# Refining a nanobody against a bacterial cyclodiphosphate synthase

The starting design is a 123-residue nanobody modelled against 2-C-methyl-D-erythritol 2,4-cyclodiphosphate synthase from *Porphyromonas gingivalis*. Its three binding loops, CDR1 to CDR3, lie across a patch of the enzyme's helices and adjoining loops.

Target sequence: MKKPFRIGFGFDVHRLSEGYPLWMGGVRLEHSKGLEGHSDADVLIHAICDALLGAAALRDIGYHFPPSDPQYKGIDSKILLARAMELVRSQGYELGNIDATIAAEQPKLNPHIPDMQRVLAEVIQVEVSDISLKATTTEKLGFTGREEGISAYAVALLIAAV

Starting nanobody: EVQLVESGGRLVRTGGSLRLSCAASGFIERIFLVGWFRQAPGKEREVVAAIVPNIGLPTHASFVKGRFTISRDNAKNTVYLQMNSLKPEDTAVYYCAAVLRFTRLFDVRYDYWGQGTQVTVSS

The predicted pose of the binder on its target:
Amino acid sequence: MKKPFRIGFGFDVHRLSEGYPLWMGGVRLEHSKGLEGHSDADVLIHAICDALLGAAALRDIGYHFPPSDPQYKGIDSKILLARAMELVRSQGYELGNIDATIAAEQPKLNPHIPDMQRVLAEVIQVEVSDISLKATTTEKLGFTGREEGISAYAVALLIAAV
Amino acid sequence: EVQLVESGGRLVRTGGSLRLSCAASGFIERIFLVGWFRQAPGKEREVVAAIVPNIGLPTHASFVKGRFTISRDNAKNTVYLQMNSLKPEDTAVYYCAAVLRFTRLFDVRYDYWGQGTQVTVSS
């Protein structure tokens, strides 16, 4: 019998550097620095993808979308999220809910959270209320406090489809 | 089998507009993602735009920024690339390609390609 519930956890971190656009939760933010990576480096979406894939025991985003393949260079992370959900659904699961936290000193993320929730809910095809996003600083400590990088943590609950 | 046929490529002047079409046939319910690629003479093939047809989620390469728009008409099983403000550097053979719905956990590749359609932008 398939288990009725599964949980997954995802973590991602990207370097914050000048010369890169800043994508967070599928929303482009105005900021002097952005996140480095092979895709658009949307750290929140990547953490969510890893939580979804992990809950389904399908490994992680790097396993499914190798950065070495040039046709994925610069790929929009919303496409990766849509694919992750397709993989999860192919295993007979639907999303229960997501709870995620972004750790960033700058920029301030709270004004943008509602837009991120809407975008993510549209990509996943769920209700906005199924997606909870939070932002915090690390009190000027560590690489986050020095604005060297931004990290994201996500938990996903999957519910067996009938 | 999925088959993809591009059309609409032609000669246009700088600043002009053109709409390319990618008609899909065969087992189209298996398509997860459709992408437009281009290859100029002596250059590597590059992605221009992509769309997840079932949910209408588009993405565009940064270099086309606002000039090109990908869209779909699921009733006709067709994906379009609207190209505006064309420049000579947009001259290339344009290909559409498809990624199939998940059949293996790790396989997200463009496995099916059209024959290409030539776009030429004159000065």

Numbering runs sequentially along each chain and follows no antibody scheme. Residues belong to the nanobody unless marked as the target's.

In CDR1, Phe32 rests on target Ala82, Arg83 and Glu86. CDR2 covers target Asp76, Lys78, Ile79, Val123 and Gln125. CDR3 forms backbone hydrogen bonds with target Tyr72 and Arg83, and a salt bridge with target Glu86.

All structures and effects on binding described here are computed, not measured. Each mutant is built from and compared with the template, meaning the best design so far.

## 1. I55N + R109L

Benchmarked against the starting template, I55N + R109L ranks far lower for predicted binding. In the template, Ile55 lies against target Gln125, and Arg109 makes a backbone hydrogen bond with target Tyr72. The mutant trades a hydrophobic side chain for an amide and removes a positive charge, but it cannot be placed reliably, so the cause stays open.

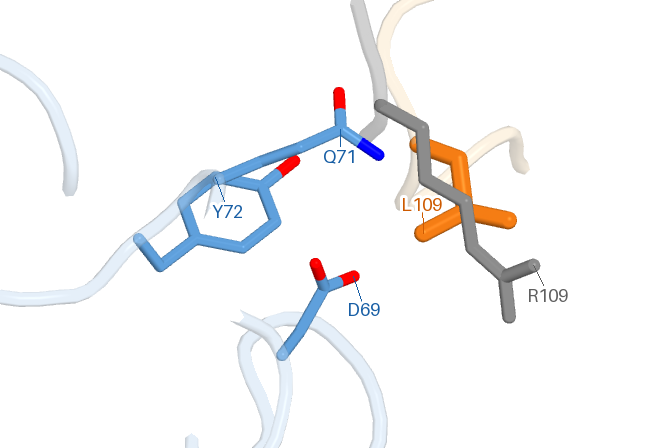
R109L near target Asp69, Gln71 and Tyr72, with the old side chain gray, the new one orange and target residues blue. Only one of the repeated predictions is pictured each time, with dashes for its possible hydrogen bonds; the text goes by what most predictions agree on, which may be fewer bonds.

## 2. F32K + F102H

The predicted effect of F32K + F102H on binding is strongly unfavorable. Phe32 covers the helix around target Arg83, while Phe102 meets target Ser90. Both replacements are more polar and may be costlier to bury, though no dependable structure confirms this.

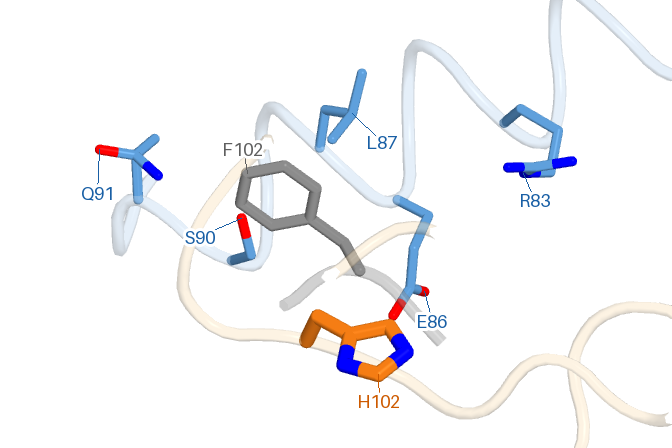
F102H beside target Glu86, Leu87 and Ser90.

## 3. L100Q + Y110I

Per the model, L100Q + Y110I probably impairs recognition of the target. Leu100 ordinarily makes a backbone hydrogen bond with target Arg83, and Tyr110 leans on target Gln71. Glutamine offers the same backbone groups, so altered loop shape or the missing ring could be responsible. The mutant's own contacts are uncertain.

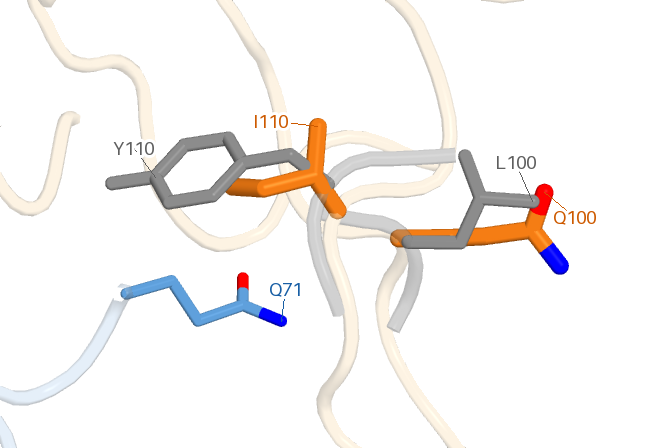
L100Q + Y110I with target Gln71.

## 4. T59Y + F106E + R109Y

Set against the template, T59Y + F106E + R109Y ranks lower for predicted binding. Thr59 hydrogen-bonds to target Asp76 and touches target Ile79, while Phe106 meets target Tyr63. Tyrosine may crowd the first site, and glutamate puts charge in place of a nonpolar ring. Without a trustworthy pose, neither effect can be separated from the loss of Arg109.

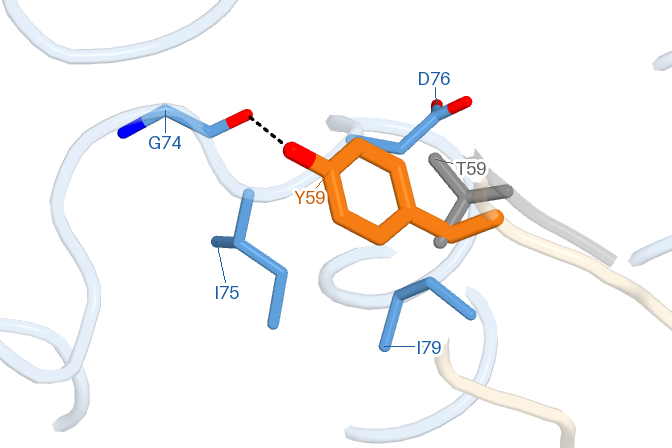
T59Y near target Gly74, Asp76 and Ile79.

## 5. I55Y + Y110F

For I55Y + Y110F, the computed effect on binding is unfavorable. The original residues contact target Gln125 and Gln71, respectively, and where their replacements settle is unclear. One substitution adds bulk to CDR2 and the other removes a hydroxyl from CDR3, but this mutant alone cannot apportion the loss.

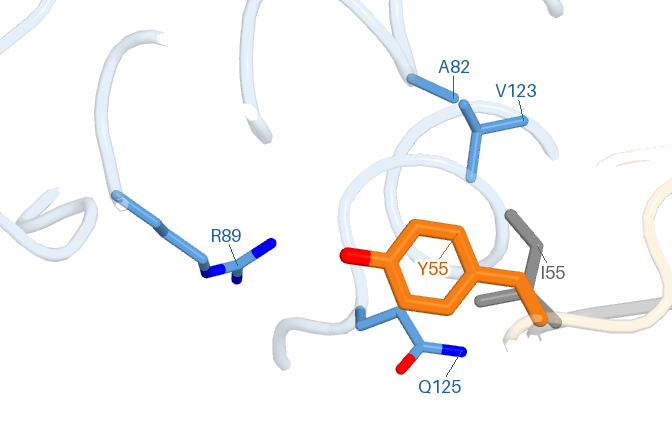
I55Y near target Val123 and Gln125.

## 6. F106L + Y110F

The model suggests that F106L + Y110F enhances recognition of the target. Leu106 lies against target His64, whereas phenylalanine met target Tyr63. Position 110 exchanges its packing against target Gln71 for a backbone hydrogen bond with that residue. Both changes suggest a reseating of CDR3, with neither earning sole credit. This mutant becomes the template.

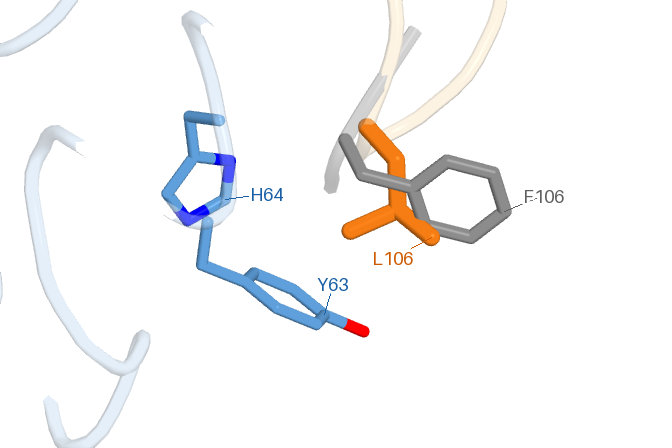
F106L beside target Tyr63 and His64.

## 7. F32S + L105D

Compared with the new template, F32S + L105D ranks lower for modelled binding. Ser32 hydrogen-bonds to target Arg83 and Glu86 in place of the ring's packing. Leu105 only grazes target Leu87, and Asp105 finds no lasting partner. Target Arg83 also loses its backbone hydrogen bond with Asp107 and its contact with Val108. The new hydrogen bonds apparently fail to repay these losses.

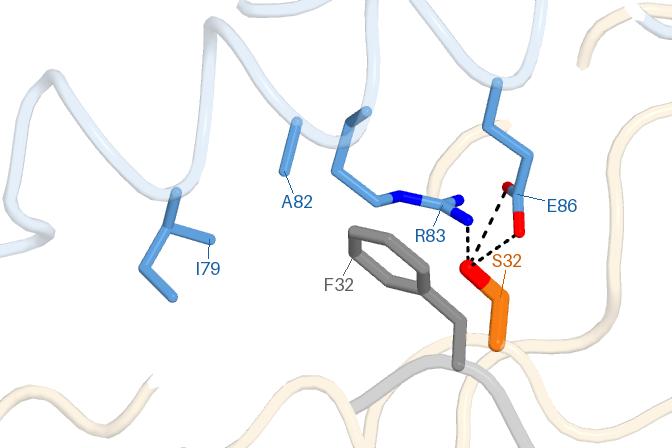
F32S facing target Ala82, Arg83 and Glu86.

## 8. V52T + F102S + F110H

The expected effect of V52T + F102S + F110H on binding is very unfavorable. In the template, Val52 brushes target Ile79 and Ala82, Phe102 meets target Ser90, and Phe110 has its backbone bond with target Gln71. Every substitution raises polarity, which may discourage burial, but the mutant's placement is too uncertain to tell.

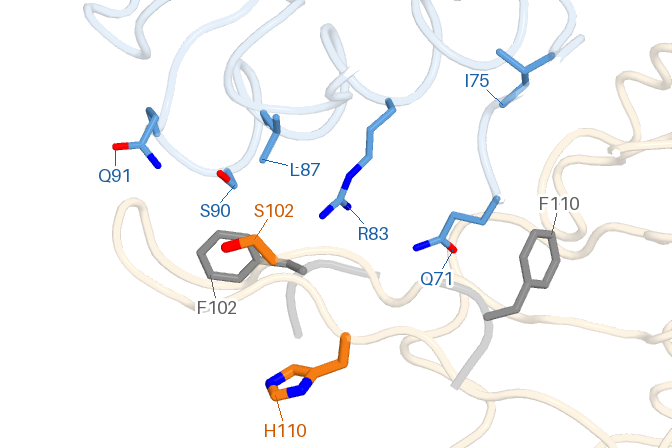
F102S + F110H with target Gln71, Ile75, Leu87 and Ser90.

## 9. V52A + L106I

According to the model, V52A + L106I probably impairs recognition severely. Alanine shortens a side chain in light contact with target Ile79 and Ala82. Isoleucine branches closer to the backbone than leucine and may fit poorly beside target His64. No reliable pose emerges to explain so large a loss from such conservative substitutions.

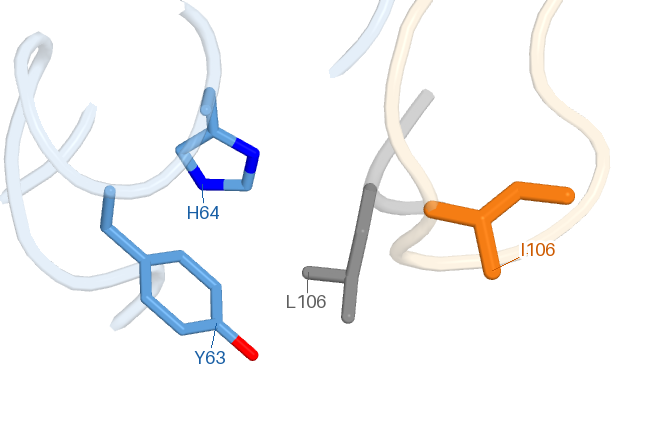
L106I beside target Tyr63 and His64.

## 10. D107G + V108I

Benchmarked against the template, D107G + V108I ranks higher for predicted binding. Gly107 preserves the backbone hydrogen bond with target Arg83. Ile108 keeps valine's packing against target Phe65, Tyr72 and Arg83, although the backbone bond with target Tyr72 disappears. Its extra carbon may fill this partly aromatic site better, or glycine may let the loop relax. Both substitutions are carried forward.

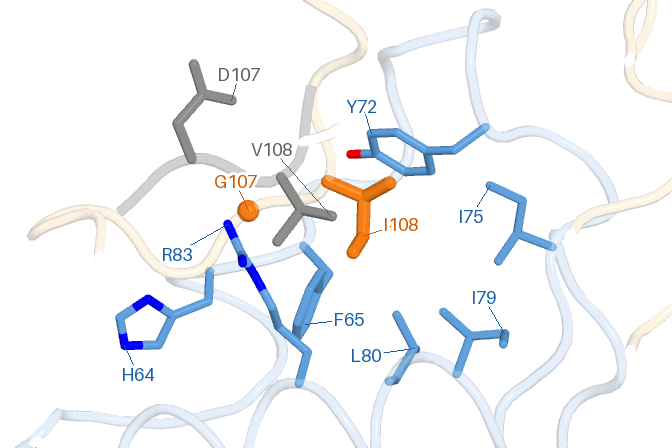
D107G + V108I among target Phe65, Tyr72, Ile75 and Arg83.

## 11. F32L + L106S

The computed effect of F32L + L106S on binding is strongly unfavorable. Leu106 now contacts target His64 and Leu87, which a small, polar serine would probably struggle to span. Leucine at 32 stays hydrophobic but lacks the flat face that phenylalanine lays on the target helix. Both explanations are inferences, since the mutant has no well-defined placement.

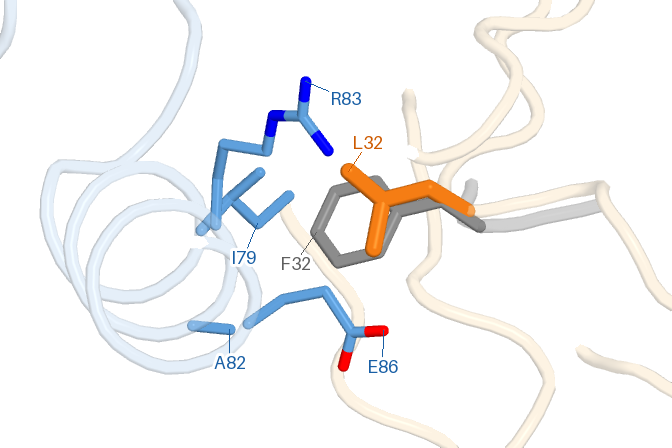
F32L near target Ile79, Ala82, Arg83 and Glu86.

## 12. V52W + R101N + I108W

Per the model, V52W + R101N + I108W probably weakens recognition greatly. Tryptophan may be too large both at 52, near target Ile79 and Ala82, and at 108, against target Phe65, Tyr72 and Arg83. Asparagine also removes the positive charge of Arg101 beside target Glu86. The new contacts cannot be assigned with confidence.

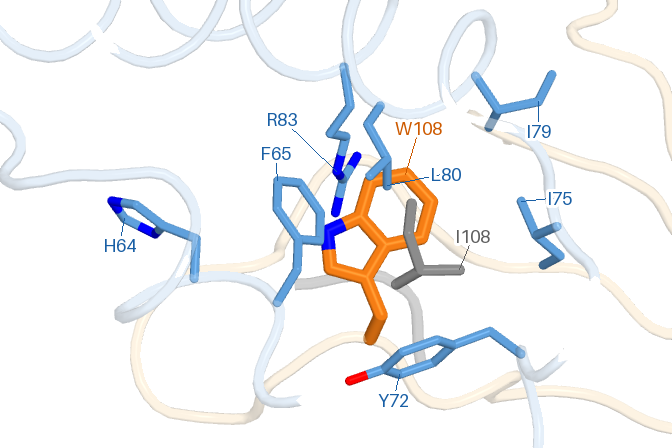
I108W, with the mutant laid onto the template's pose, among target Phe65, Tyr72, Leu80 and Arg83.

## 13. R104G + L106F + G107D

Relative to the template, R104G + L106F + G107D ranks higher for predicted binding. Phe106 retains leucine's contacts with target His64 and Leu87 and extends to target Leu53, Phe65, Leu80, Arg83 and Ala84, a largely hydrophobic pocket suited to a ring. Asp107 keeps the backbone bond with target Arg83 and adds a salt bridge to it. Gly104 skims target Leu87, whereas arginine had no stable partner.

Elsewhere, Arg109 gains a salt bridge with target Asp69. Leu57 loses contact with target Ile79, Ile108 leaves target Tyr72, and Phe110 gives up its backbone bond with target Gln71.

Phe106 and Asp107 are the starting residues, now making different contacts. Gly104 may give the loop freedom to seat them this way, although no mutant isolates it. All three substitutions enter the template.

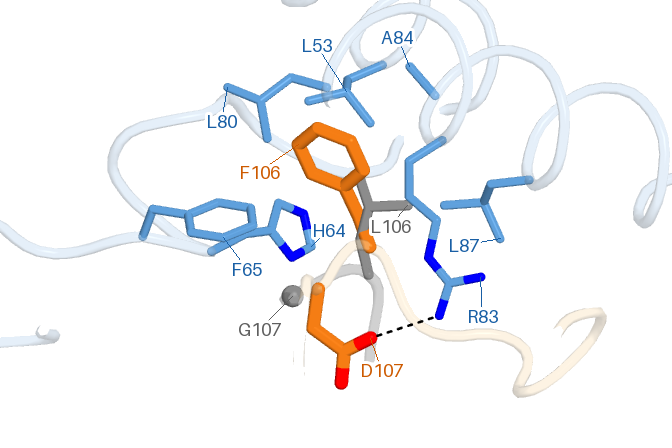
L106F + G107D among target Leu53, Phe65, Leu80, Arg83 and Leu87.

## 14. F32Y + F102Y + R109G

For F32Y + F102Y + R109G, the predicted effect on binding is very unfavorable. Glycine cannot reproduce the salt bridge from Arg109 to target Asp69. The tyrosines add hydroxyls to rings that rest on target Ala82 and Arg83 (Phe32) and target Glu86 (Phe102). Any of these changes could matter, and the mutant's arrangement remains unresolved.

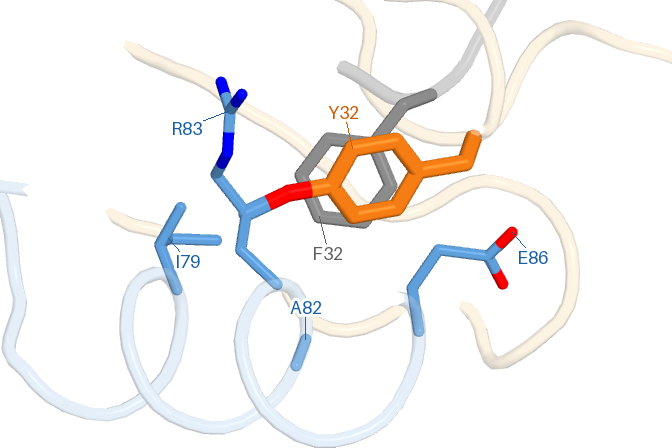
F32Y facing target Ala82, Arg83 and Glu86.

## 15. F32W + I55E

The model indicates that F32W + I55E probably impairs recognition severely. Trp32 keeps the contacts with target Ala82 and Arg83 and also reaches target Ile79 and Glu86. Glu55 stays on target Gln125 but loses isoleucine's hydrophobic contact with target Val123. The nanobody shifts, and Arg109 loses its salt bridge with target Asp69. Broader contact at one position can thus accompany a poorer fit overall.

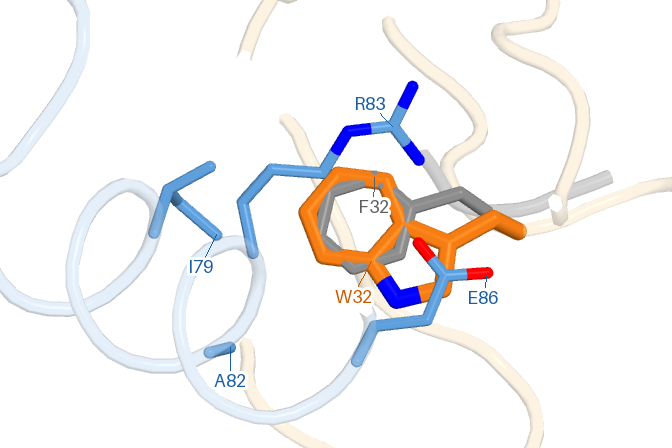
F32W against target Ile79, Ala82, Arg83 and Glu86.

## 16. F32M + I108S

Set against the template, F32M + I108S ranks far lower for modelled binding. Ile108 nestles against target Phe65, Ile75 and Arg83, where serine would offer little nonpolar surface. Methionine replaces the rigid ring on target Ala82 and Arg83 with a flexible chain. Poorer packing is plausible, but no convincing pose shows it.

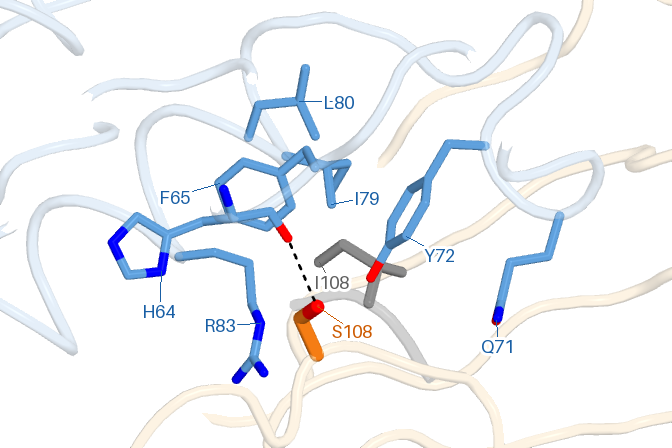
I108S near target Phe65, Tyr72, Leu80 and Arg83.

## 17. F32Q + L105I

The expected effect of F32Q + L105I on binding is strongly unfavorable. Glutamine puts a polar amide where Phe32 covers target Ala82 and Arg83. Leu105 makes only glancing contact with target Arg83 and Leu87, though different branching could disturb its loop. The mutant's geometry is uncertain, and the template stands.

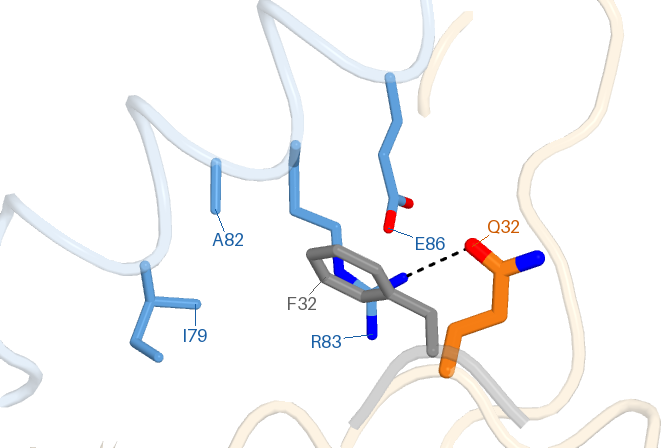
F32Q beside target Ala82, Arg83 and Glu86.

## The resulting design

Mutant 13 is the best overall, with a confidently modelled interface and predicted binding far better than that of the start. Because positions 106 and 107 revert, its net substitutions are R104G + V108I + Y110F.

Final nanobody: EVQLVESGGRLVRTGGSLRLSCAASGFIERIFLVGWFRQAPGKEREVVAAIVPNIGLPTHASFVKGRFTISRDNAKNTVYLQMNSLKPEDTAVYYCAAVLRFTGLFDIRFDYWGQGTQVTVSS

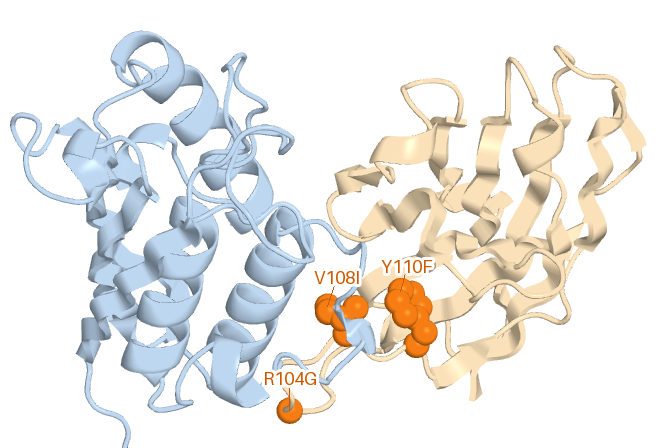
The whole final complex, with the target pale blue, the nanobody pale orange and side chains that differ from the start as orange spheres.

## What this target wants from a binder

The predictions favor hydrophobic packing around target Arg83, combined with polar bonds to that arginine. CDR3 carries much of this interface. Position 106 does best with a phenylalanine seated in the pocket lined by target Leu53, Phe65, Leu80 and Leu87, and position 108 suits a medium-sized aliphatic side chain such as isoleucine. Gly104 and Phe110 accompany this arrangement, though their separate contributions are unknown.

The favored design pairs acidic Asp107 with target Arg83 and basic Arg109 with target Asp69. Leu100 and Thr103 also hydrogen-bond to target Arg83. Phenylalanines at 32 and 102 cover the same helix, Leu33 and Thr59 meet target Ile79, and aliphatic Ile55 and Leu57 lie against target Val123.

The predictions argue against replacing Phe32, Ile55, Phe102 or Arg109, since every mutant that does so ranks lower. They also disfavor polar side chains at 106, and serine or tryptophan at 108. Each of these substitutions is tested alongside others, so the cautions apply most firmly to the combinations tried.